Engineer: The target is gas vesicle protein K from Haloferacales, or possibly one domain of it: MEPELRGELEMAADELVTELVDLGLAETGQGPPSTEYILGMMEVILYGMIDDQLSESEMMVLDGDQVVREVRQIVYRREDDVRTELNQHDGGSINDTTTKIFDS

The starting binder is a nanobody: EVQLVESGGGLVQPGGSLRLSCAASGGTSSKYTIGWFRQAPGKEREFVAAISGRNETTAYADSVKGRFTISADNSKNTAYLQMNSLKPEDTAVYYCAKLSYRGLGDWGQGTLVTVSS

This is the structural model for those sequences.
Amino acid sequence: MEPELRGELEMAADELVTELVDLGLAETGQGPPSTEYILGMMEVILYGMIDDQLSESEMMVLDGDQVVREVRQIVYRREDDVRTELNQHDGGSINDTTTKIFDS
Amino acid sequence: EVQLVESGGGLVQPGGSLRLSCAASGGTSSKYTIGWFRQAPGKEREFVAAISGRNETTAYADSVKGRFTISADNSKNTAYLQMNSLKPEDTAVYYCAKLSYRGLGDWGQGTLVTVSS
């Protein structure tokens, strides 16, 4: 993947951590979002960004397996950030009266 | 604005197969990245698989690799999820979604898959 495109995906992934956690928590009528759910949403968005930014000729020469590996590396580097963001919100799984949120 | 309609859910025995469809309409572009997600009763929502519409790049959650295959028919604006070797733990409502970087997502209504004897 070209370094400039990868840099744009890295910046988007950083920005998306908070945005997707907030979106997932605001979805009512569904169960709570998992870390993997938020990372999956990020993954789908990053594939769409690649599709939007590349010309047809650039798309024709892409190694699809390499794209998946690189996108997943970008996404999963944010796994702990997503987990931390989800744990900071009141999900109801752990509730101290002091406003801190824990699992278990 | 894109409308997504899932279909193909149903009751199937363990080891069986189902094919889900996600038909997109009403949008201005036929080349979308489509993701499949699922939620079992009382469980958290999970990612299942994704396909890039233009590049046809595919990705899978580890729990479904080798059993599920995502594909697309761009002439019909439809993505498919072929689910083989189904297990009781695959029981869930399956949702397809088109997501964009600018924070707006289009989701289908969901289709129920039940894997049970």
């Amino acid at each position: 993947m070209e370094p400039e495109l990868r840099g744009e995906l890295e910046m988007a992934a950083d920005e998306l951590v908070t945005e997707l956690v907030d979106l997932g928590l605001a979805e009512t009528g569904q169960g709570p979002p998992s870390t993997e759910y938020i990372l999956g949403m990020m993954e789908v968005i990053l594939y769409g960004m690649i599709d939007d930014q590349l010309s047809e000729s650039e798309m024709m020469v892409l190694d699809g397996d390499q794209v998946v590996r690189e996108v997943r590396q970008i996404v999963y580097r944010r796994e702990d950030d997503v987990r931390t963001e989800l744990n900071q919100h009141d999900g109801g799984s752990i509730n101290d009266t002091t406003t801190k949120i824990f699992d278990s | 604005e894109v409308q997504l309609v899932e279909s193909g859910g149903g009751l199937v025995q363990p080891g069986g197969s189902l094919r889900l469809s996600c038909a997109a309409s009403g949008g201005t572009s036929s080349k979308y990245t489509i993701g499949w997600f699922r939620q079992a009763p009382g469980k958290e929502r999970e990612f299942v698989a994704a396909i890039s519409g233009r590049n046809e790049t595919t990705a899978y959650a580890d729990s479904v690799k080798g059993r599920f295959t995502i594909s697309a028919d761009n002439s019909k604006n439809t993505a498919y999820l072929q689910m083989n070797s189904l297990k009781p733990e695959d029981t869930a409502v399956y949702y397809c979604a088109k997501l964009s970087y600018r924070g707006l997502g289009d989701w289908g209504q969901g289709t129920l898959v039940t894997v049970s004897s």

How does it sit?

Analyst: Every structure and outcome here comes from a prediction model, with no binding measured. Numbering runs sequentially along each chain rather than by an antibody scheme.

The binder's framework residues F37, F47 and W107 lie against the target helix carrying Y37 and G40, while its R45 hydrogen-bonds to a neighbouring loop and pairs with target E27. From CDR3, L99 and Y101 cover a largely hydrophobic patch around target I45. CDR1 and CDR2 meet target Y47, D51, E56 and M59.

Engineer: Take G35S, in CDR1. The glycine only grazes target V44.

Analyst: Predicted binding is essentially unchanged, so the edit is not kept. Serine rests against V44 and the pose shifts, with binder F47 gaining contact with that valine and T33 losing it. The changes may simply cancel.

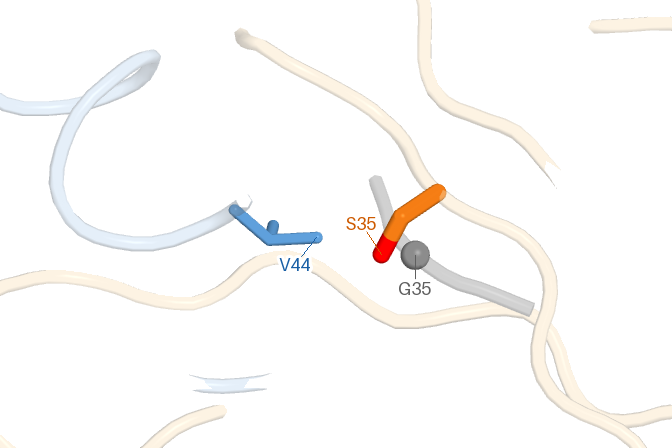
G35S beside target V44, with the old side chain gray, the new one orange and target residues blue. These views use one predicted model apiece and draw its polar contacts as dashes; a bond that most other predictions lack is treated as absent in the text.

Engineer: What about S100D in CDR3, where serine just brushes target I45?

Analyst: There is no real predicted change, and the starting design stays. Aspartate also makes only glancing contact, so its charge probably matters little here.

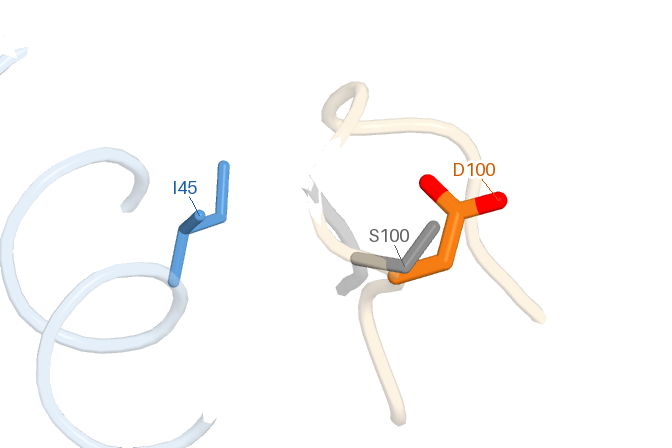
S100D near target I45.

Engineer: Binder Y101 lies against target A12, L16, I45 and M49 and hydrogen-bonds to E15. What does Y101R do?

Analyst: It is predicted to weaken binding sharply, and the model finds no reliable pose. Arginine could in principle pair with E15, but it is probably a poor substitute for a ring on this greasy patch.

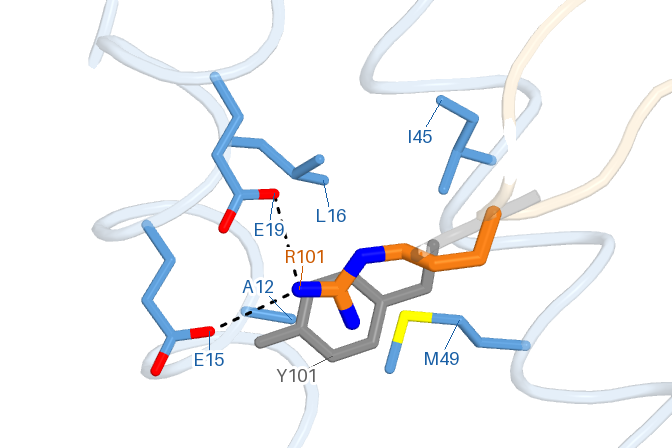
Y101R with target A12, E15, L16, I45 and M49.

Engineer: And T57D? This CDR2 threonine skims target Y47, G64, V67 and V68.

Analyst: That brings a large predicted loss, with no dependable placement. A carboxylate would likely shed water among these nonpolar neighbours without finding a compensating partner.

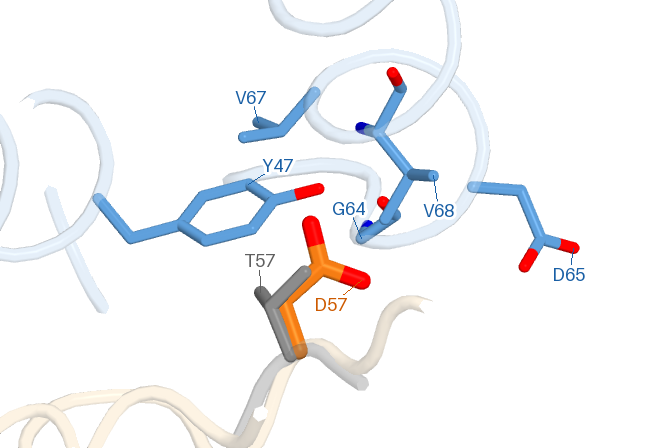
T57D laid onto the earlier pose, with target Y47, G64, D65, V67 and V68.

Engineer: One mutant combines T33Y, G35P and T57S. Binder T33 touches target V44 and hydrogen-bonds to D51, while G35 and T57 make only the light contacts already described.

Analyst: Together they are predicted to weaken binding greatly, leaving the pose uncertain. Tyrosine might crowd the helix, or proline distort the binder's strand, but the edits cannot be separated.

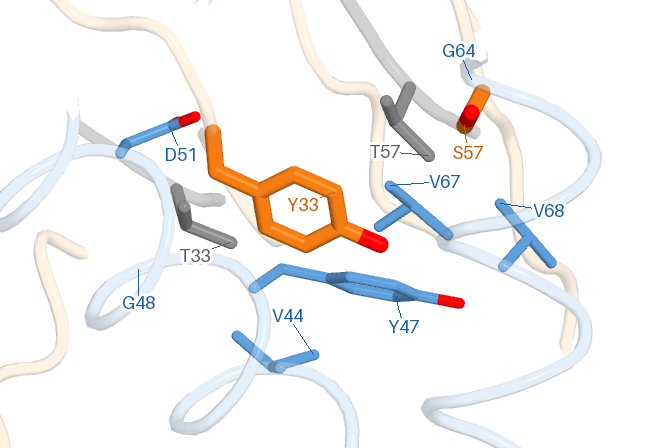
T33Y and T57S with target V44, Y47, D51 and V67.

Engineer: How does G35I fare, replacing the glycine that grazes target V44?

Analyst: The predicted loss is large, and no convincing complex forms. Since serine is tolerated, a bulky branched side chain probably exceeds the available room.

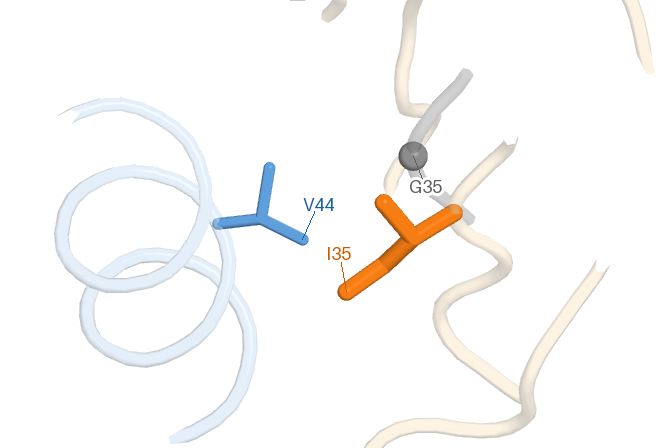
G35I beside target V44.

Engineer: In CDR2, S52 hydrogen-bonds to target D51. What happens with S52D?

Analyst: Binding is predicted to weaken severely, with no trustworthy pose. The edit swaps a hydrogen-bond donor for a negative charge beside another negative charge, so repulsion is plausible.

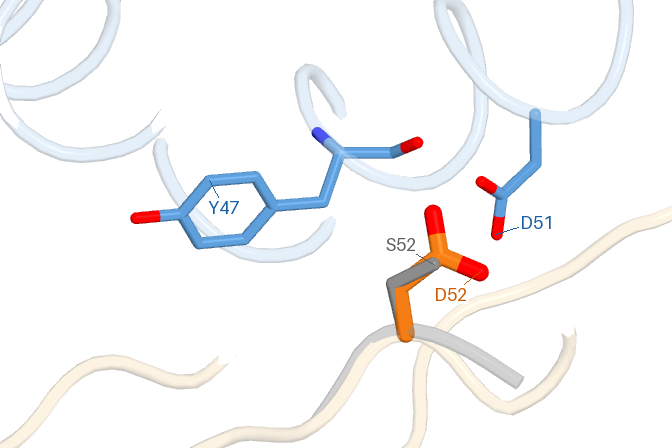
S52D laid onto the earlier pose, with target Y47 and D51.

Engineer: Consider T33V alone, at the threonine that touches target V44 and hydrogen-bonds to D51.

Analyst: It is predicted to strengthen binding, making this the best design so far. Valine gives up the hydrogen bond but contacts both V44 and Y47. Binder T57 also settles against target G64, and A59 against V68. A nonpolar group of threonine's size seems to suit this helix face better.

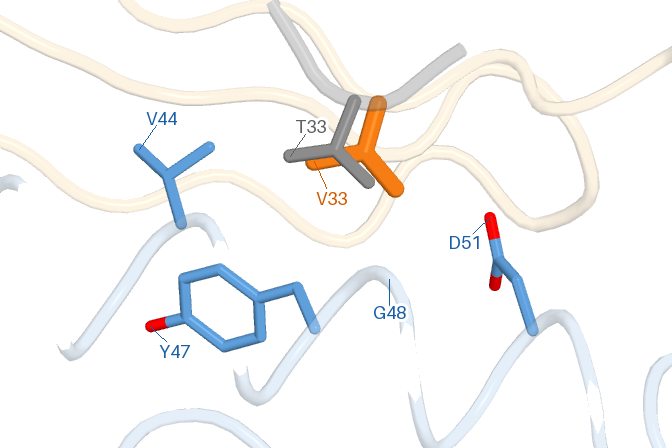
T33V with target V44, Y47, G48 and D51.

Engineer: On that background, what about A59P, Y101M and L104V? Binder A59 touches target Y47 and V68, Y101 covers its hydrophobic patch, and L104 brushes target L23.

Analyst: The combination gives a large predicted loss. Proline contacts E43 and Y47, methionine keeps only M49, and valine has no stable partner. Reduced coverage of the patch may contribute, though no edit is isolated.

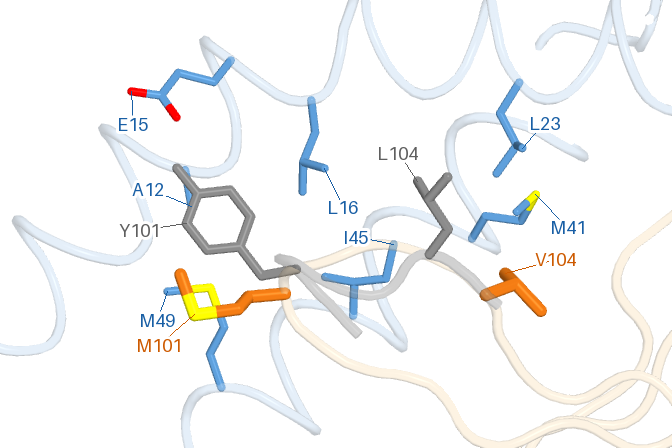
Y101M and L104V with target A12, L16, L23 and M49.

Engineer: What does G35Y do at the glycine lying lightly against target V44?

Analyst: It is predicted to weaken binding heavily, and the binder has no reliable placement. As with isoleucine, there is probably too little space against the helix.

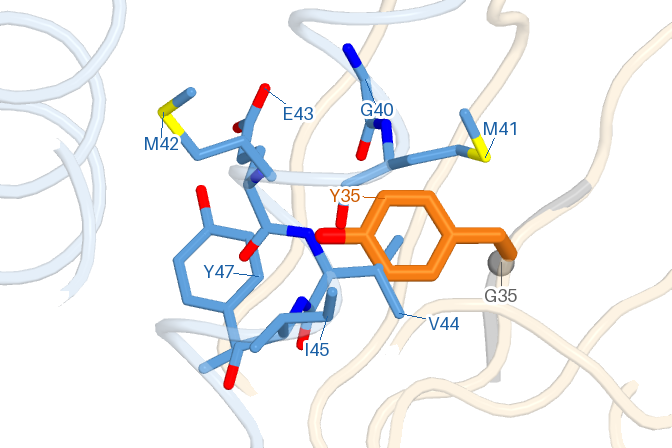
G35Y laid onto the earlier pose, with target G40, M41, V44 and Y47.

Engineer: And S52Y, replacing the serine that hydrogen-bonds to target D51?

Analyst: There is a predicted loss. Tyrosine reaches target M59, but the bond to D51 goes, as do binder R54's bond to the D51 backbone and A50's contact with Y47. The ring seems to disturb how CDR2 sits.

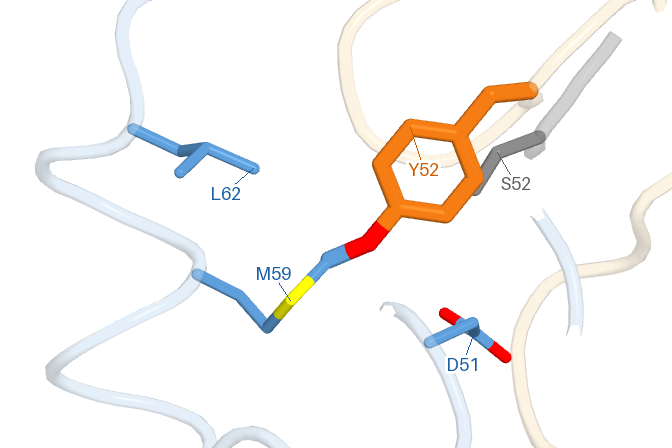
S52Y with target D51, M59 and L62.

Engineer: Binder R54 forms a salt bridge with target E56, hydrogen-bonds to the D51 backbone and lies against D51 and M59. How does R54K compare?

Analyst: Although the charge is preserved, the predicted loss is large and the pose unresolved. Arginine's broad, flat tip can probably hold several partners in a way lysine cannot.

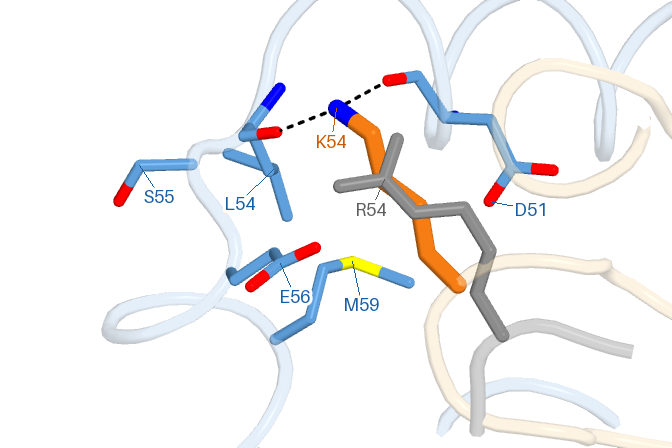
R54K with target D51, L54, E56 and M59.

Engineer: Take R54V, Y101S and G105A together. Binder R54 holds those acidic residues, Y101 covers the hydrophobic patch, and G105 has no stable target contact.

Analyst: This mutant is predicted to weaken binding drastically, without a credible pose. It shortens well-connected side chains in both CDR2 and CDR3, but each edit's share is unknown.

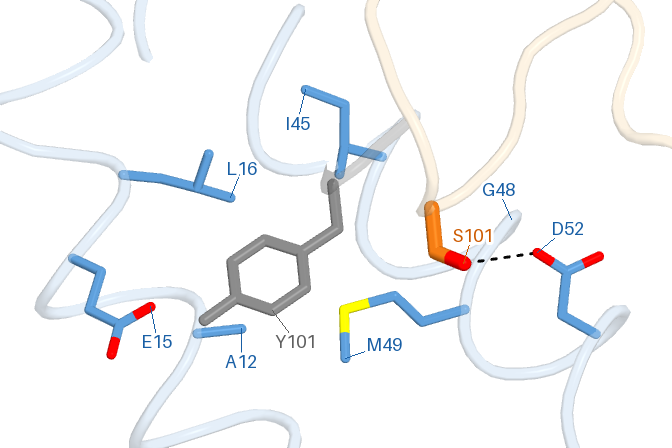
Y101S with target A12, E15, L16, I45 and M49.

Engineer: Binder T57 now rests on target G64. What about T57L?

Analyst: It is predicted to weaken binding. Leucine adds contact with target Y47, but binder A50 loses Y47, A59 loses V68, and the Y60 backbone loses its bond to R72. The longer side chain may push its neighbours away.

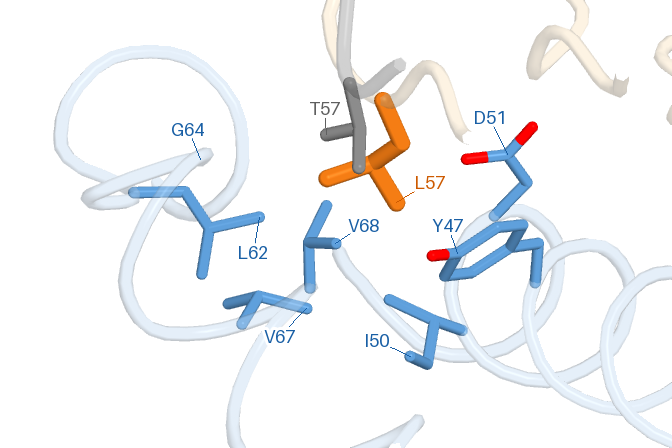
T57L with target Y47, G64, V67 and V68.

Engineer: G105E changes a CDR3 glycine with no lasting target contact. Does it matter?

Analyst: Yes, there is a large predicted loss and no settled pose. Direct contacts don't explain it. The loop may need glycine's flexibility, or the added charge may be unwelcome near an acidic target.

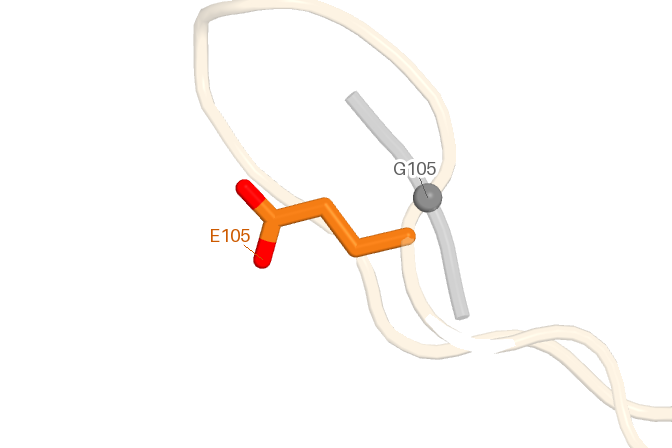
G105E, with no target residue close enough to draw.

Engineer: What about Y32L in CDR1, where tyrosine only grazes target D51?

Analyst: It gives a predicted gain and joins T33V in the best design so far. Leucine itself has no stable target contact. However, binder K31 now lies against D51 and hydrogen-bonds to its backbone, and R54 gains a salt bridge to D51, although V33 loses contact with V44. The benefit is probably indirect, through repositioning of CDR1.

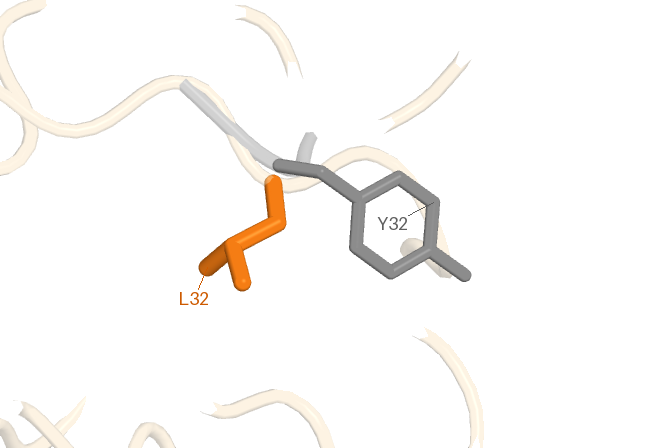
Y32L, with no target residue close enough to draw.

Engineer: Now K31R, T57V and Y101F. Binder K31 has those D51 contacts and a salt bridge to target D52. T57 now touches target Y47, and Y101 covers its patch while hydrogen-bonding to E15.

Analyst: Binding is predicted to strengthen, and all three edits enter the best design so far. R31 forms salt bridges with target D51 and E56, bonds to the D51 and L54 backbones and touches M59, while binder R54 lets go of D51. V57 contacts Y47 and V67. F101 keeps A12, E15, L16 and M49, but loses I45 and the hydrogen bond. Each residue plausibly suits its surroundings, though none can take the credit alone.

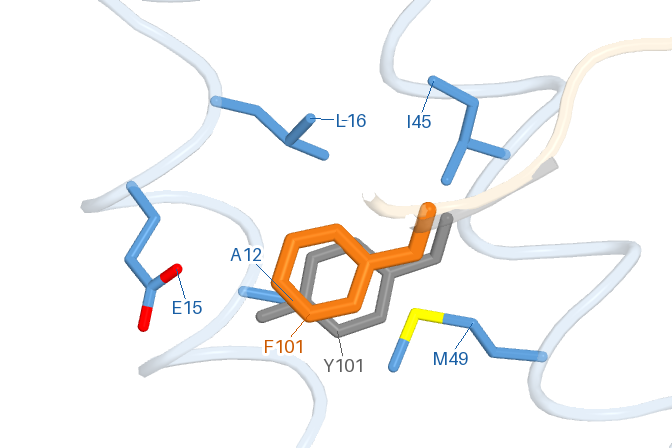
Y101F with target A12, E15, L16, I45 and M49.

Engineer: How about S30P, R31L and L99M? Binder S30 brushes target E56, R31 holds the network around D51, and L99 lies against target M41, V44 and I45.

Analyst: The predicted loss is large. Neither P30 nor L31 keeps a stable contact, and M99 misses I45. The pose shifts, breaking binder R45's backbone-to-backbone bonds with target P32 and S34. Losing the arginine is a plausible cause, but it is not isolated.

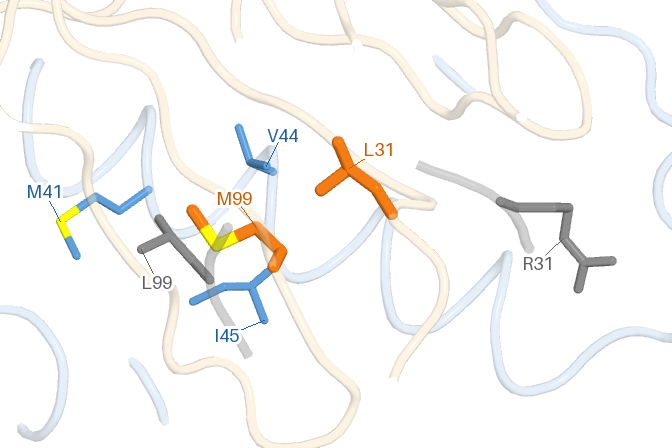
R31L and L99M, with the old binder laid onto the new pose and target M41, V44 and I45.

Engineer: And F101P, replacing the ring against target A12, E15, L16 and M49?

Analyst: It is predicted to weaken binding. Proline touches only I45 and M49, and those same R45 backbone bonds are lost. It probably lacks the reach to span the patch and may also reshape CDR3.

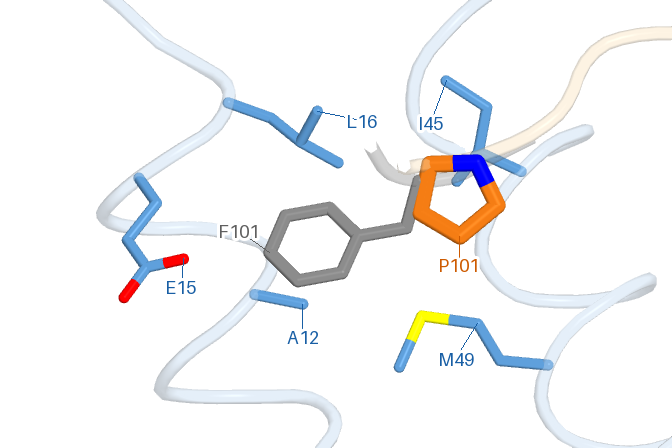
F101P with target A12, E15, L16, I45 and M49.

Engineer: Which design comes out best overall?

Analyst: The one carrying K31R, Y32L, T33V, T57V and Y101F. It shows a large predicted gain over the start, with a confidently modelled interface.

Its sequence is: EVQLVESGGGLVQPGGSLRLSCAASGGTSSRLVIGWFRQAPGKEREFVAAISGRNEVTAYADSVKGRFTISADNSKNTAYLQMNSLKPEDTAVYYCAKLSFRGLGDWGQGTLVTVSS

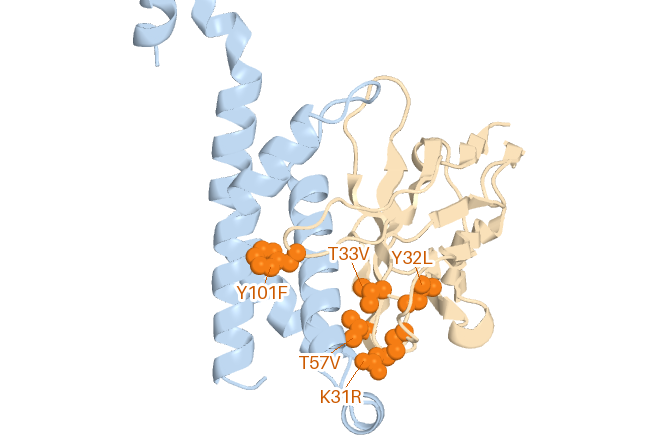
The final complex, with the target pale blue, the binder pale orange and side chains that differ from the start as orange spheres.

Engineer: So what does this target want from a binder?

Analyst: The predictions favor positive charge facing target D51 and E56, supplied by binder R31 and R54. At 54, lysine is no substitute. Along target Y47, V67 and V68, they favor compact nonpolar residues: V33, A50, V57 and A59, with valine's benefit isolated only at 33. Behind that surface, leucine is preferred to tyrosine at 32.

Binder L99 covers target M41, V44 and I45, and an aromatic ring at 101 spans A12, L16 and M49, apparently without needing a hydroxyl. Nearby, binder R102 pairs with target E15. The framework also carries much of the interface, with F37, F47 and W107 on the helix and R45 gripping the loop, though none of these is tested by an edit.

In the binder, the predictions argue against bulk at 35 and 52, leucine at 57, acidic residues at 52, 57 and 105, and replacing the ring at 101 with arginine or proline.